Substitutions in a minibinder against a dinitrogenase iron-molybdenum cofactor biosynthesis protein

Our target is a dinitrogenase iron-molybdenum cofactor biosynthesis protein from Euryarchaeota.

Here is its sequence: MIVCIPSRGSTADSQMDDRFGRAPYFAFFDTDTNSVRVEQNPHAGGSGGVGPMAAQFLVKNNVQILIAPRLGGNADEALKASGITVIMQNPDVTVQAAYNAWKANPENNS

And here is the starting minibinder: NQGGGGDGGDDDVMTPETERIMMNLAILHVRKLAAELPLSKRTRSFVKRLLRAAPSFKTAKEARRKEDKFLRLLREDQ

In silico complex, binder last:
Amino acid sequence: MIVCIPSRGSTADSQMDDRFGRAPYFAFFDTDTNSVRVEQNPHAGGSGGVGPMAAQFLVKNNVQILIAPRLGGNADEALKASGITVIMQNPDVTVQAAYNAWKANPENNS
Amino acid sequence: NQGGGGDGGDDDVMTPETERIMMNLAILHVRKLAAELPLSKRTRSFVKRLLRAAPSFKTAKEARRKEDKFLRLLREDQ
């Protein structure tokens, strides 16, 4: 499955971003291979509705799980409507560290 | 009062375009689950009516309410 994490930079060593809809990058981990690709967020500079647009982008990339800092409002509703599971993570970590922490949780080893 | 939402609070302004995106996300989720999982006759009928009505939904809230009812029916089927 695909796990998404918002990123300040273009690599998994980048800090996790503290935003969702306006994060400059999204990292996509494949849990079967533990490989990662990082893509620019095409909607980061938008004038409004960036949360729902980012959720649409995540659906297009087959995301099942988003690891993100706090969400609210329309972003949260769009992710719920999409069936994407949101897992809260304090963003004071790298993207790779956030993924490793999620992967190490026994409830995620099925 | 701002509470620390990621994109500047708990609400963005809802444009007609973003409203349609949110409606379409809900409808797509229903369609995907209905294609992947076994459904009772009652749930299949509900999905058929939902998908037929979907072009006339006016708000994301309406689409989400229909999606939530589908998810409840789906849980009962399992």

All structures and effects on binding described here are computed predictions, not laboratory measurements.

We begin with I21H/A26F/R64D, taking the starting design as our baseline, the best so far. In the binder's first helix, Ile21 rests against target Pro52 and Gln56, and Ala26 grazes target Ala81. In its third helix, Arg64 forms a salt bridge with target Glu77 and lies against target Lys80 and Ala81. Together the substitutions are predicted to be strongly deleterious. No reliable bound arrangement emerges. Placing an aspartate near a glutamate could turn attraction into repulsion, but any of the three changes may contribute.

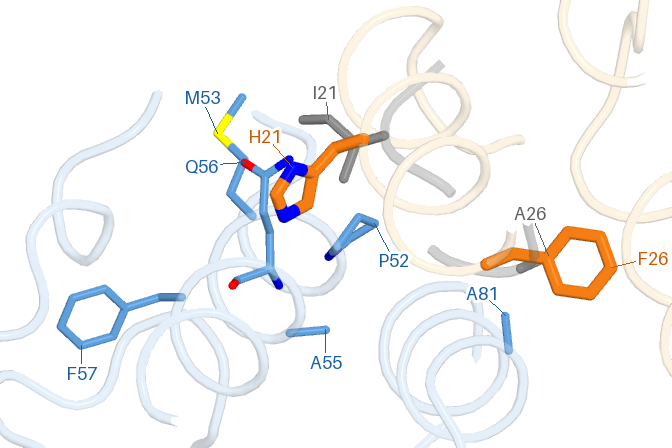
I21H/A26F laid onto the earlier pose, with old side chains gray, new ones orange, and target residues, including Pro52, Gln56 and Ala81, blue. Throughout, dashed lines are the polar contacts of just the one model drawn; the description keeps to bonds found in a majority of the models.

Next comes D10H/M22Q/A26V. The binder's loop residue Asp10 has no lasting partner, Met22 lies against target Pro52, Glu77 and Ala78, and Ala26 brushes target Ala81. This step is predicted to destabilize the complex severely. Again the binder cannot be placed with confidence. Glutamine may be too polar for its surroundings, or valine too bulky.

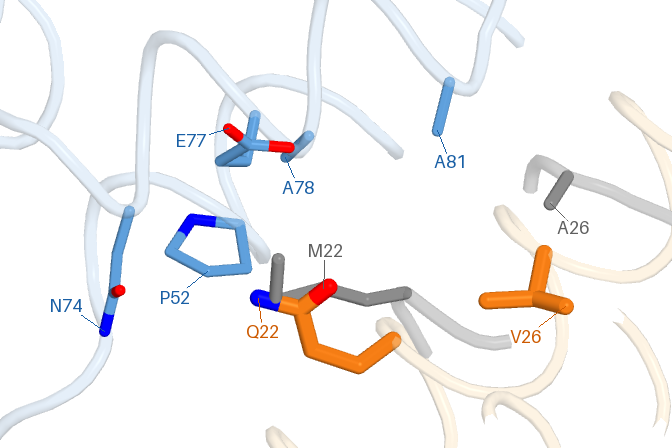
M22Q/A26V with target Pro52, Glu77, Ala78 and Ala81.

Now take G8D, at a binder loop glycine with no regular hold on the target. The substitution is predicted to be neutral, so we keep the baseline. The binder shifts, and the aspartate skims target Arg19 and Arg22, probably too lightly for the opposite charges to matter.

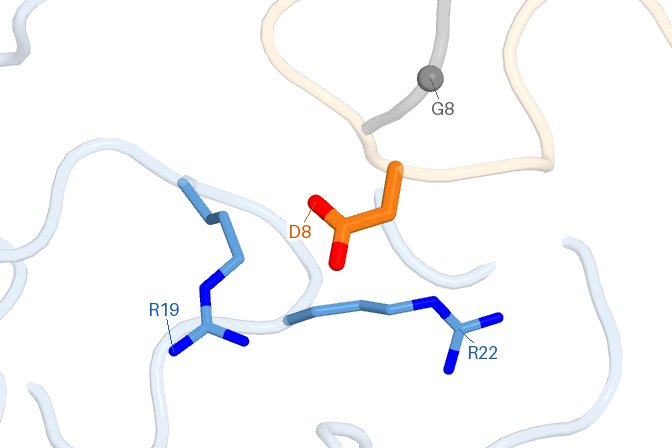
G8D with target Arg19 and Arg22.

H29M replaces a histidine in the binder's first helix that sits against target Ser82 and Gly83. The predicted effect is strongly deleterious. With no dependable pose, we have no new contacts to inspect, although this spot at the end of a target helix may prefer a polar side chain.

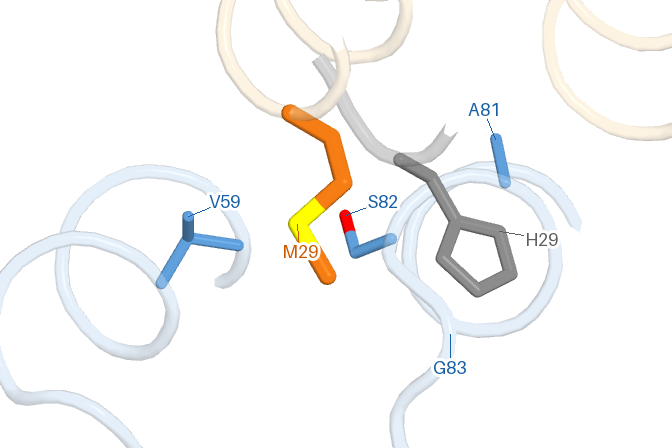
H29M with target Val59, Ala81, Ser82 and Gly83.

G4A adds a methyl group near the binder's amino terminus, where the glycine has no consistent partner. It is predicted to be neutral and is set aside. Binder Asp7 picks up a contact with target Phe20, but the alanine itself stays unengaged, which may be why little changes.

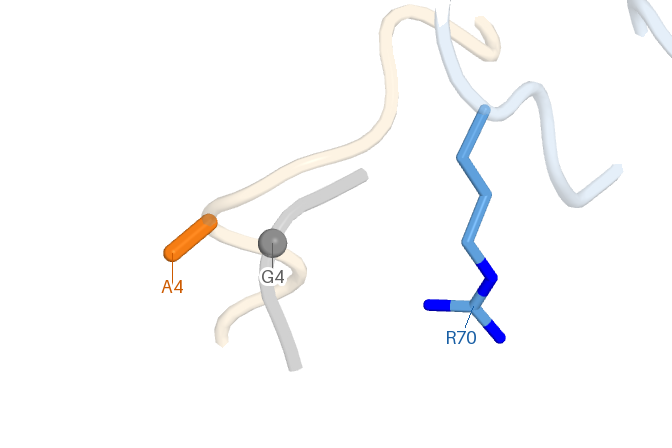
G4A with target Arg70.

Turning to the binder's third helix, E67Q replaces a glutamate that leans on target Ala81. This substitution is predicted to be beneficial and enters the baseline. The pose adjusts, and Gln67 forms a hydrogen bond with the backbone of target Ala81. The likely reason is that an amide can donate a hydrogen bond to a backbone carbonyl, which a charged carboxylate of similar size cannot.

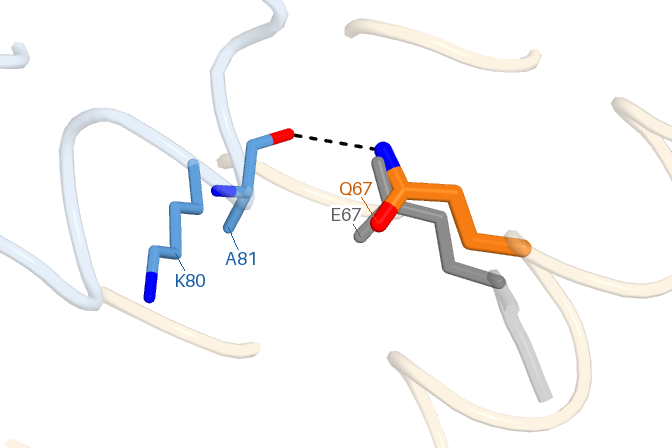
E67Q with target Lys80 and Ala81.

In this baseline, binder Asp10 lightly brushes target Val50 and Ala75, and D10W puts a large aromatic ring there. The step is predicted to be neutral and is not kept. Tryptophan finds no lasting partner, so its extra surface presumably goes unused.

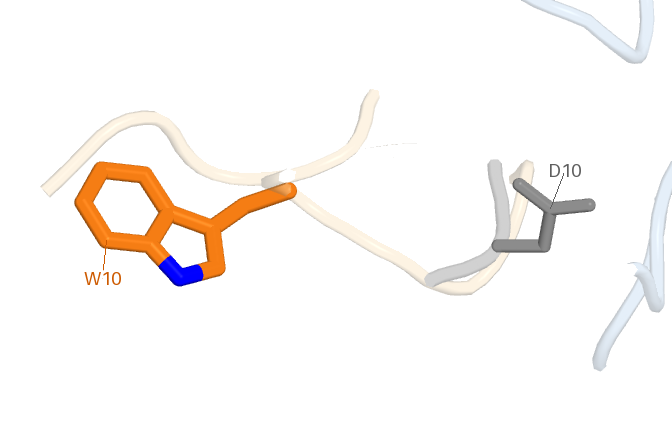
D10W, with the old binder laid onto the new pose and no target residue close enough to draw.

With G8L we return to the binder's unengaged Gly8. Here too the predicted effect is neutral, and the baseline stands. Leucine makes no persistent contact, and a new salt bridge between binder Asp11 and target Arg22 brings no evident advantage. Position 8 seems to tolerate quite different side chains.

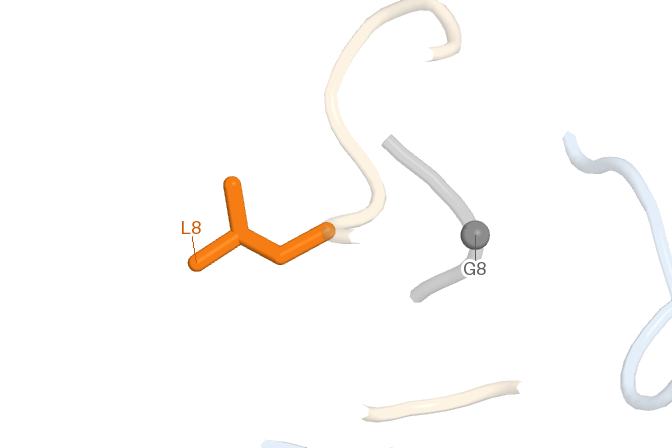
G8L, with the old binder laid onto the new pose and no target residue within drawing range.

What about H29R, at the binder histidine beside target Ser82 and Gly83? It is predicted to be neutral, so histidine stays. Arginine keeps both partners. Like histidine, and unlike methionine, its side chain donates hydrogen bonds, which fits a preference for polarity, though methionine was tried on the earlier baseline.

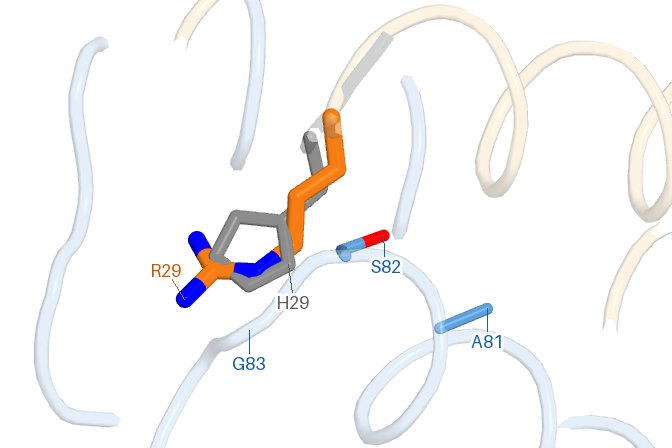
H29R with target Ala81, Ser82 and Gly83.

L25Y changes a leucine in the binder's first helix that nestles against target Gln56, Ala78 and Ala81. The substitution is predicted to destabilize the complex. The binder moves, and tyrosine lies against target Val59 and Ser82 instead. The binder's loop gains contacts with target Gly49 and Arg22, but Ile21 loses target Pro52 and His29 loses target Ser82. The ring may be too large to fit without unseating its neighbors.

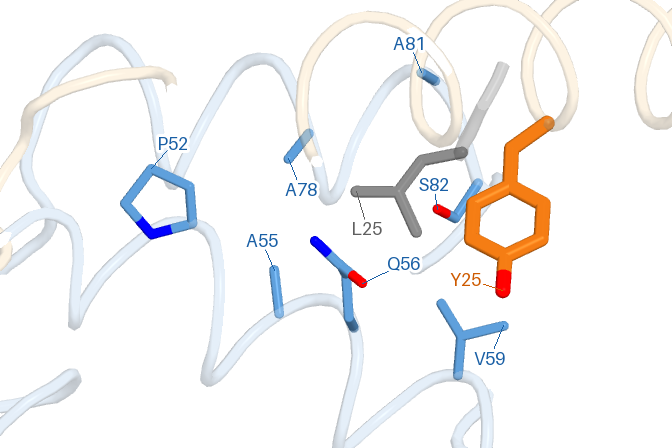
L25Y with target Gln56, Val59, Ala78, Ala81 and Ser82.

Consider D12L/T18H/I21A. The binder's loop residue Asp12 hydrogen bonds to the backbone of target Asn74, Thr18 meets target Pro52, and Ile21 covers target Pro52 and Gln56. The combination is predicted to be strongly deleterious. Leu12 has no regular partner, while His18 and Ala21 only graze the old ones. Losing a polar anchor along with close packing plausibly explains this, but we cannot apportion the cost.

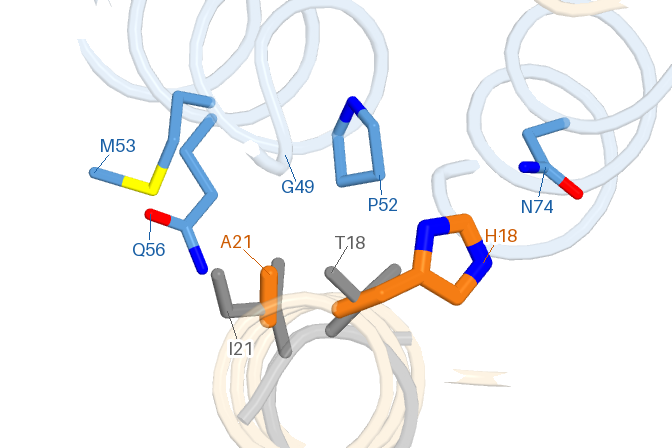
T18H/I21A with target Pro52, Gln56 and Asn74.

Q67A shortens the binder glutamine that bonds to the backbone of target Ala81. The prediction is a deleterious effect. Alanine makes no sustained contact, presumably because it has neither the reach nor the amide.

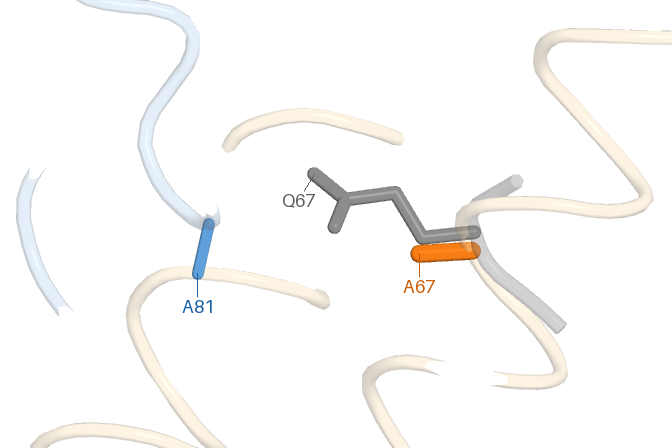
Q67A with target Ala81.

A26L enlarges the binder alanine that just reaches target Ala81. We see a large predicted destabilization of the complex. Leucine now presses on that target residue, while binder Arg64 loses its contact with it, which suggests crowding. The earlier variants carrying phenylalanine or valine here fit that reading, but this step isolates the position.

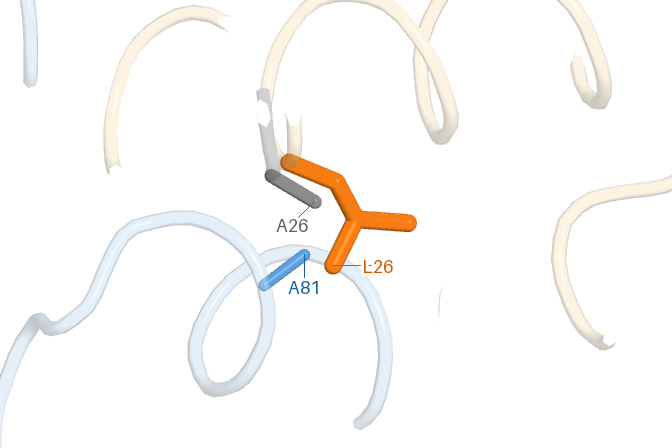
A26L with target Ala81.

Q67M exchanges the binder amide bonded to target Ala81 for a nonpolar side chain of similar length. It is predicted to be deleterious. Methionine touches that alanine without the hydrogen bond, and although binder His29 now bonds to the same backbone, this apparently does not compensate. Length alone seems insufficient at position 67.

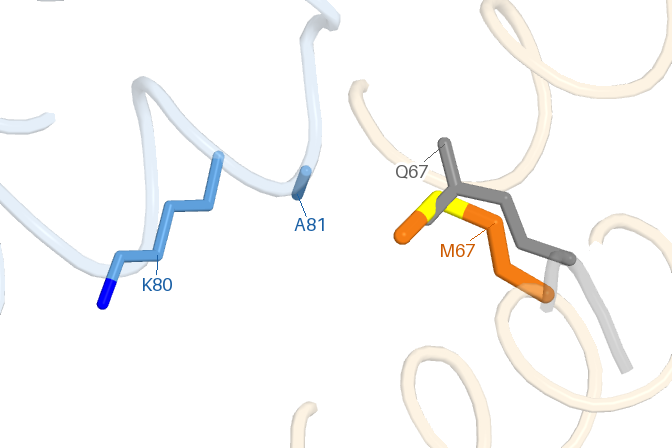
Q67M with target Lys80 and Ala81.

Now we combine G4A/M22I/N24D. In the baseline, binder Met22 contacts target Asn74, Glu77 and Ala78, while the binder's Gly4 in the loop and Asn24 in the first helix have no regular partners. The step is predicted to stabilize the complex, and all three substitutions join the baseline. Ile22 keeps only target Ala78, and the other two remain unengaged, so the contacts do not explain the gain. A compact, less flexible isoleucine might fit better, or Asp24 might act indirectly. G4A alone was predicted to be neutral earlier, but nothing separates the other two.

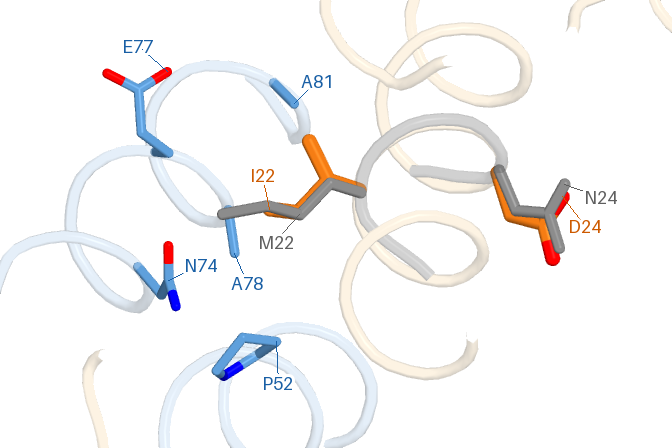
M22I/N24D with target Asn74, Glu77 and Ala78.

P38R alters a binder loop proline that has no settled contact with the target. The predicted result is neutral, and proline stays. Arginine finds no partner either, probably because this position lies outside the interface.

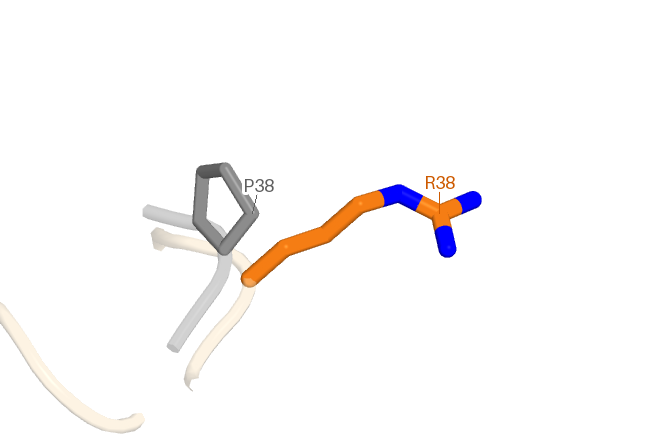
P38R, with no target residue near enough to draw.

In G5S/E17H/L25Y, the binder's Gly5 starts out unengaged, its first-helix Glu17 skims target Met53, and its Leu25 sits among target Gln56, Val59, Ala78, Ala81 and Ser82. This set is predicted to be deleterious. Ser5 brushes target Arg19 and Arg70, His17 settles against target Met53, and nearby contacts rearrange, with binder Val13 and Thr18 letting go of target Asn74. Tyr25 lacks the contact with target Ala78, and binder Ile21 loses target Pro52. Both losses also accompany L25Y alone, making tyrosine the likeliest cause.

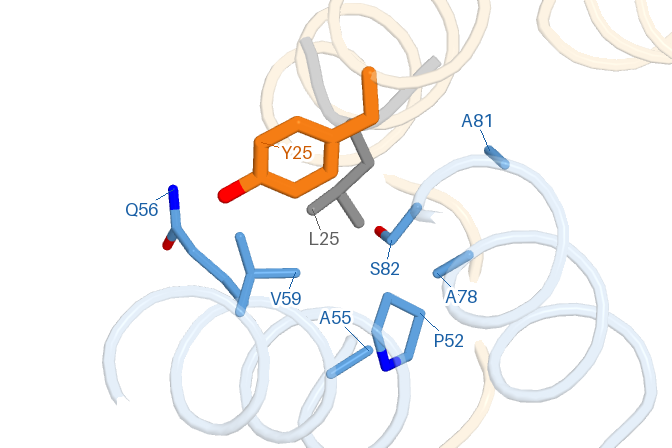
L25Y with target Pro52, Gln56, Val59, Ala78 and Ala81.

I21L/L25K/Q67R changes binder Ile21, against target Pro52 and Gln56, binder Leu25, in the patch around target Val59 and Ala78, and binder Gln67, bonded to target Ala81. The complex is predicted to be greatly destabilized. No trustworthy pose remains. Burying a lysine's charge in a largely nonpolar patch is a plausible cause, though the other substitutions may share responsibility.

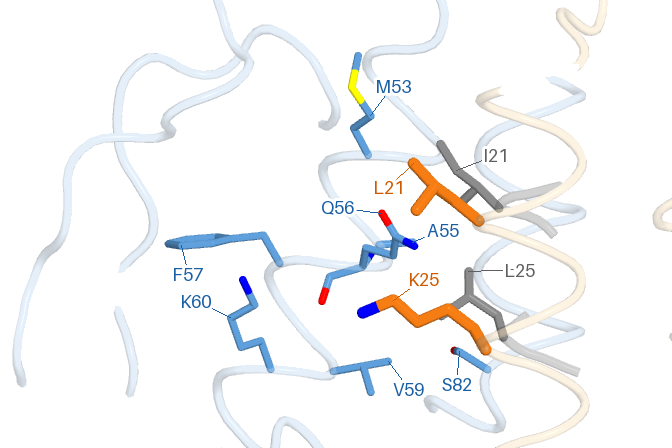
I21L/L25K laid onto the earlier pose, with target Met53, Gln56, Val59 and Lys60.

G3P/G5A/H29N replaces two unengaged binder loop glycines and the histidine against target Ser82 and Gly83. The step is predicted to be neutral, leaving the baseline unchanged. Pro3 and Ala5 gain no partners, while Asn29 touches target Ser82 and hydrogen bonds to its backbone. That again suggests several polar side chains can serve here.

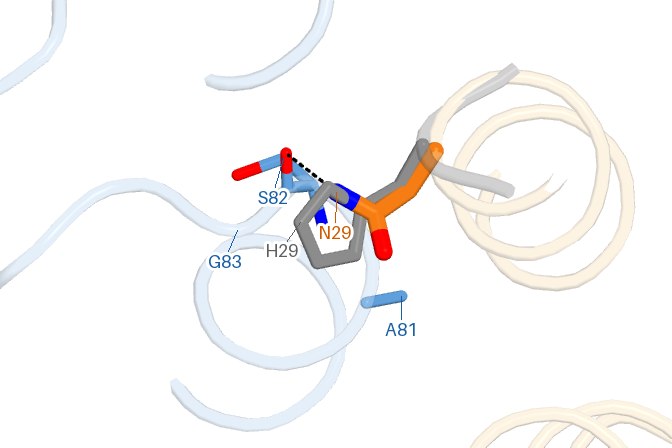
H29N with target Ala81, Ser82 and Gly83.

The best design overall therefore carries G4A/M22I/N24D/E67Q. It is predicted to form a far more stable complex than the starting design, and its interface is modelled with confidence.

Here is its sequence: NQGAGGDGGDDDVMTPETERIIMDLAILHVRKLAAELPLSKRTRSFVKRLLRAAPSFKTAKEARRKQDKFLRLLREDQ

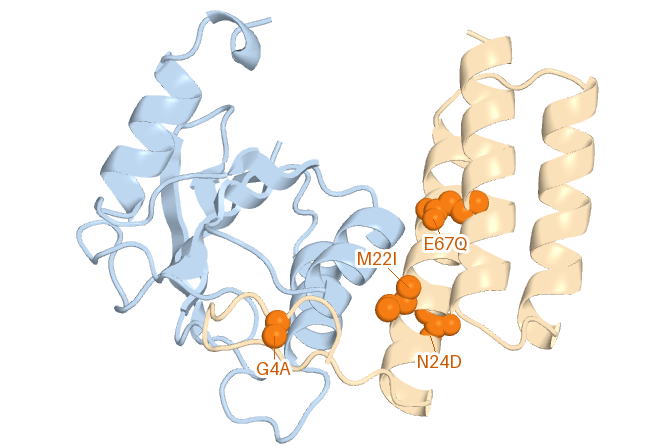
The whole final complex, with the target pale blue, the binder pale orange, and side chains that differ from the start as orange spheres.

So what does this target want from a binder? The predictions favor medium-sized aliphatic side chains along the first helix, with Ile21 on target Pro52 and Gln56, Ile22 on target Ala78, and Leu25 among target Gln56, Val59, Ala78, Ala81 and Ser82. Beside them, they favor keeping Thr18 against target Pro52 and Asn74, a small alanine at binder position 26, and a polar residue at position 29.

Around that core, the predictions favor polar anchors. The best supported is binder Gln67, whose amide bonds to the backbone of target Ala81. Binder Arg64 pairs with target Glu77, and binder Asp12 bonds to the backbone of target Gly73 and Asn74, though neither anchor is tested alone. The binder's Asp7, Asp11 and Val13 add further loop contacts.

The predictions argue against bulk at binder position 26, tyrosine and probably a charge at 25, methionine at 29, and giving up the amide at 67. They offer little reward for changing loop residues that scarcely meet the target.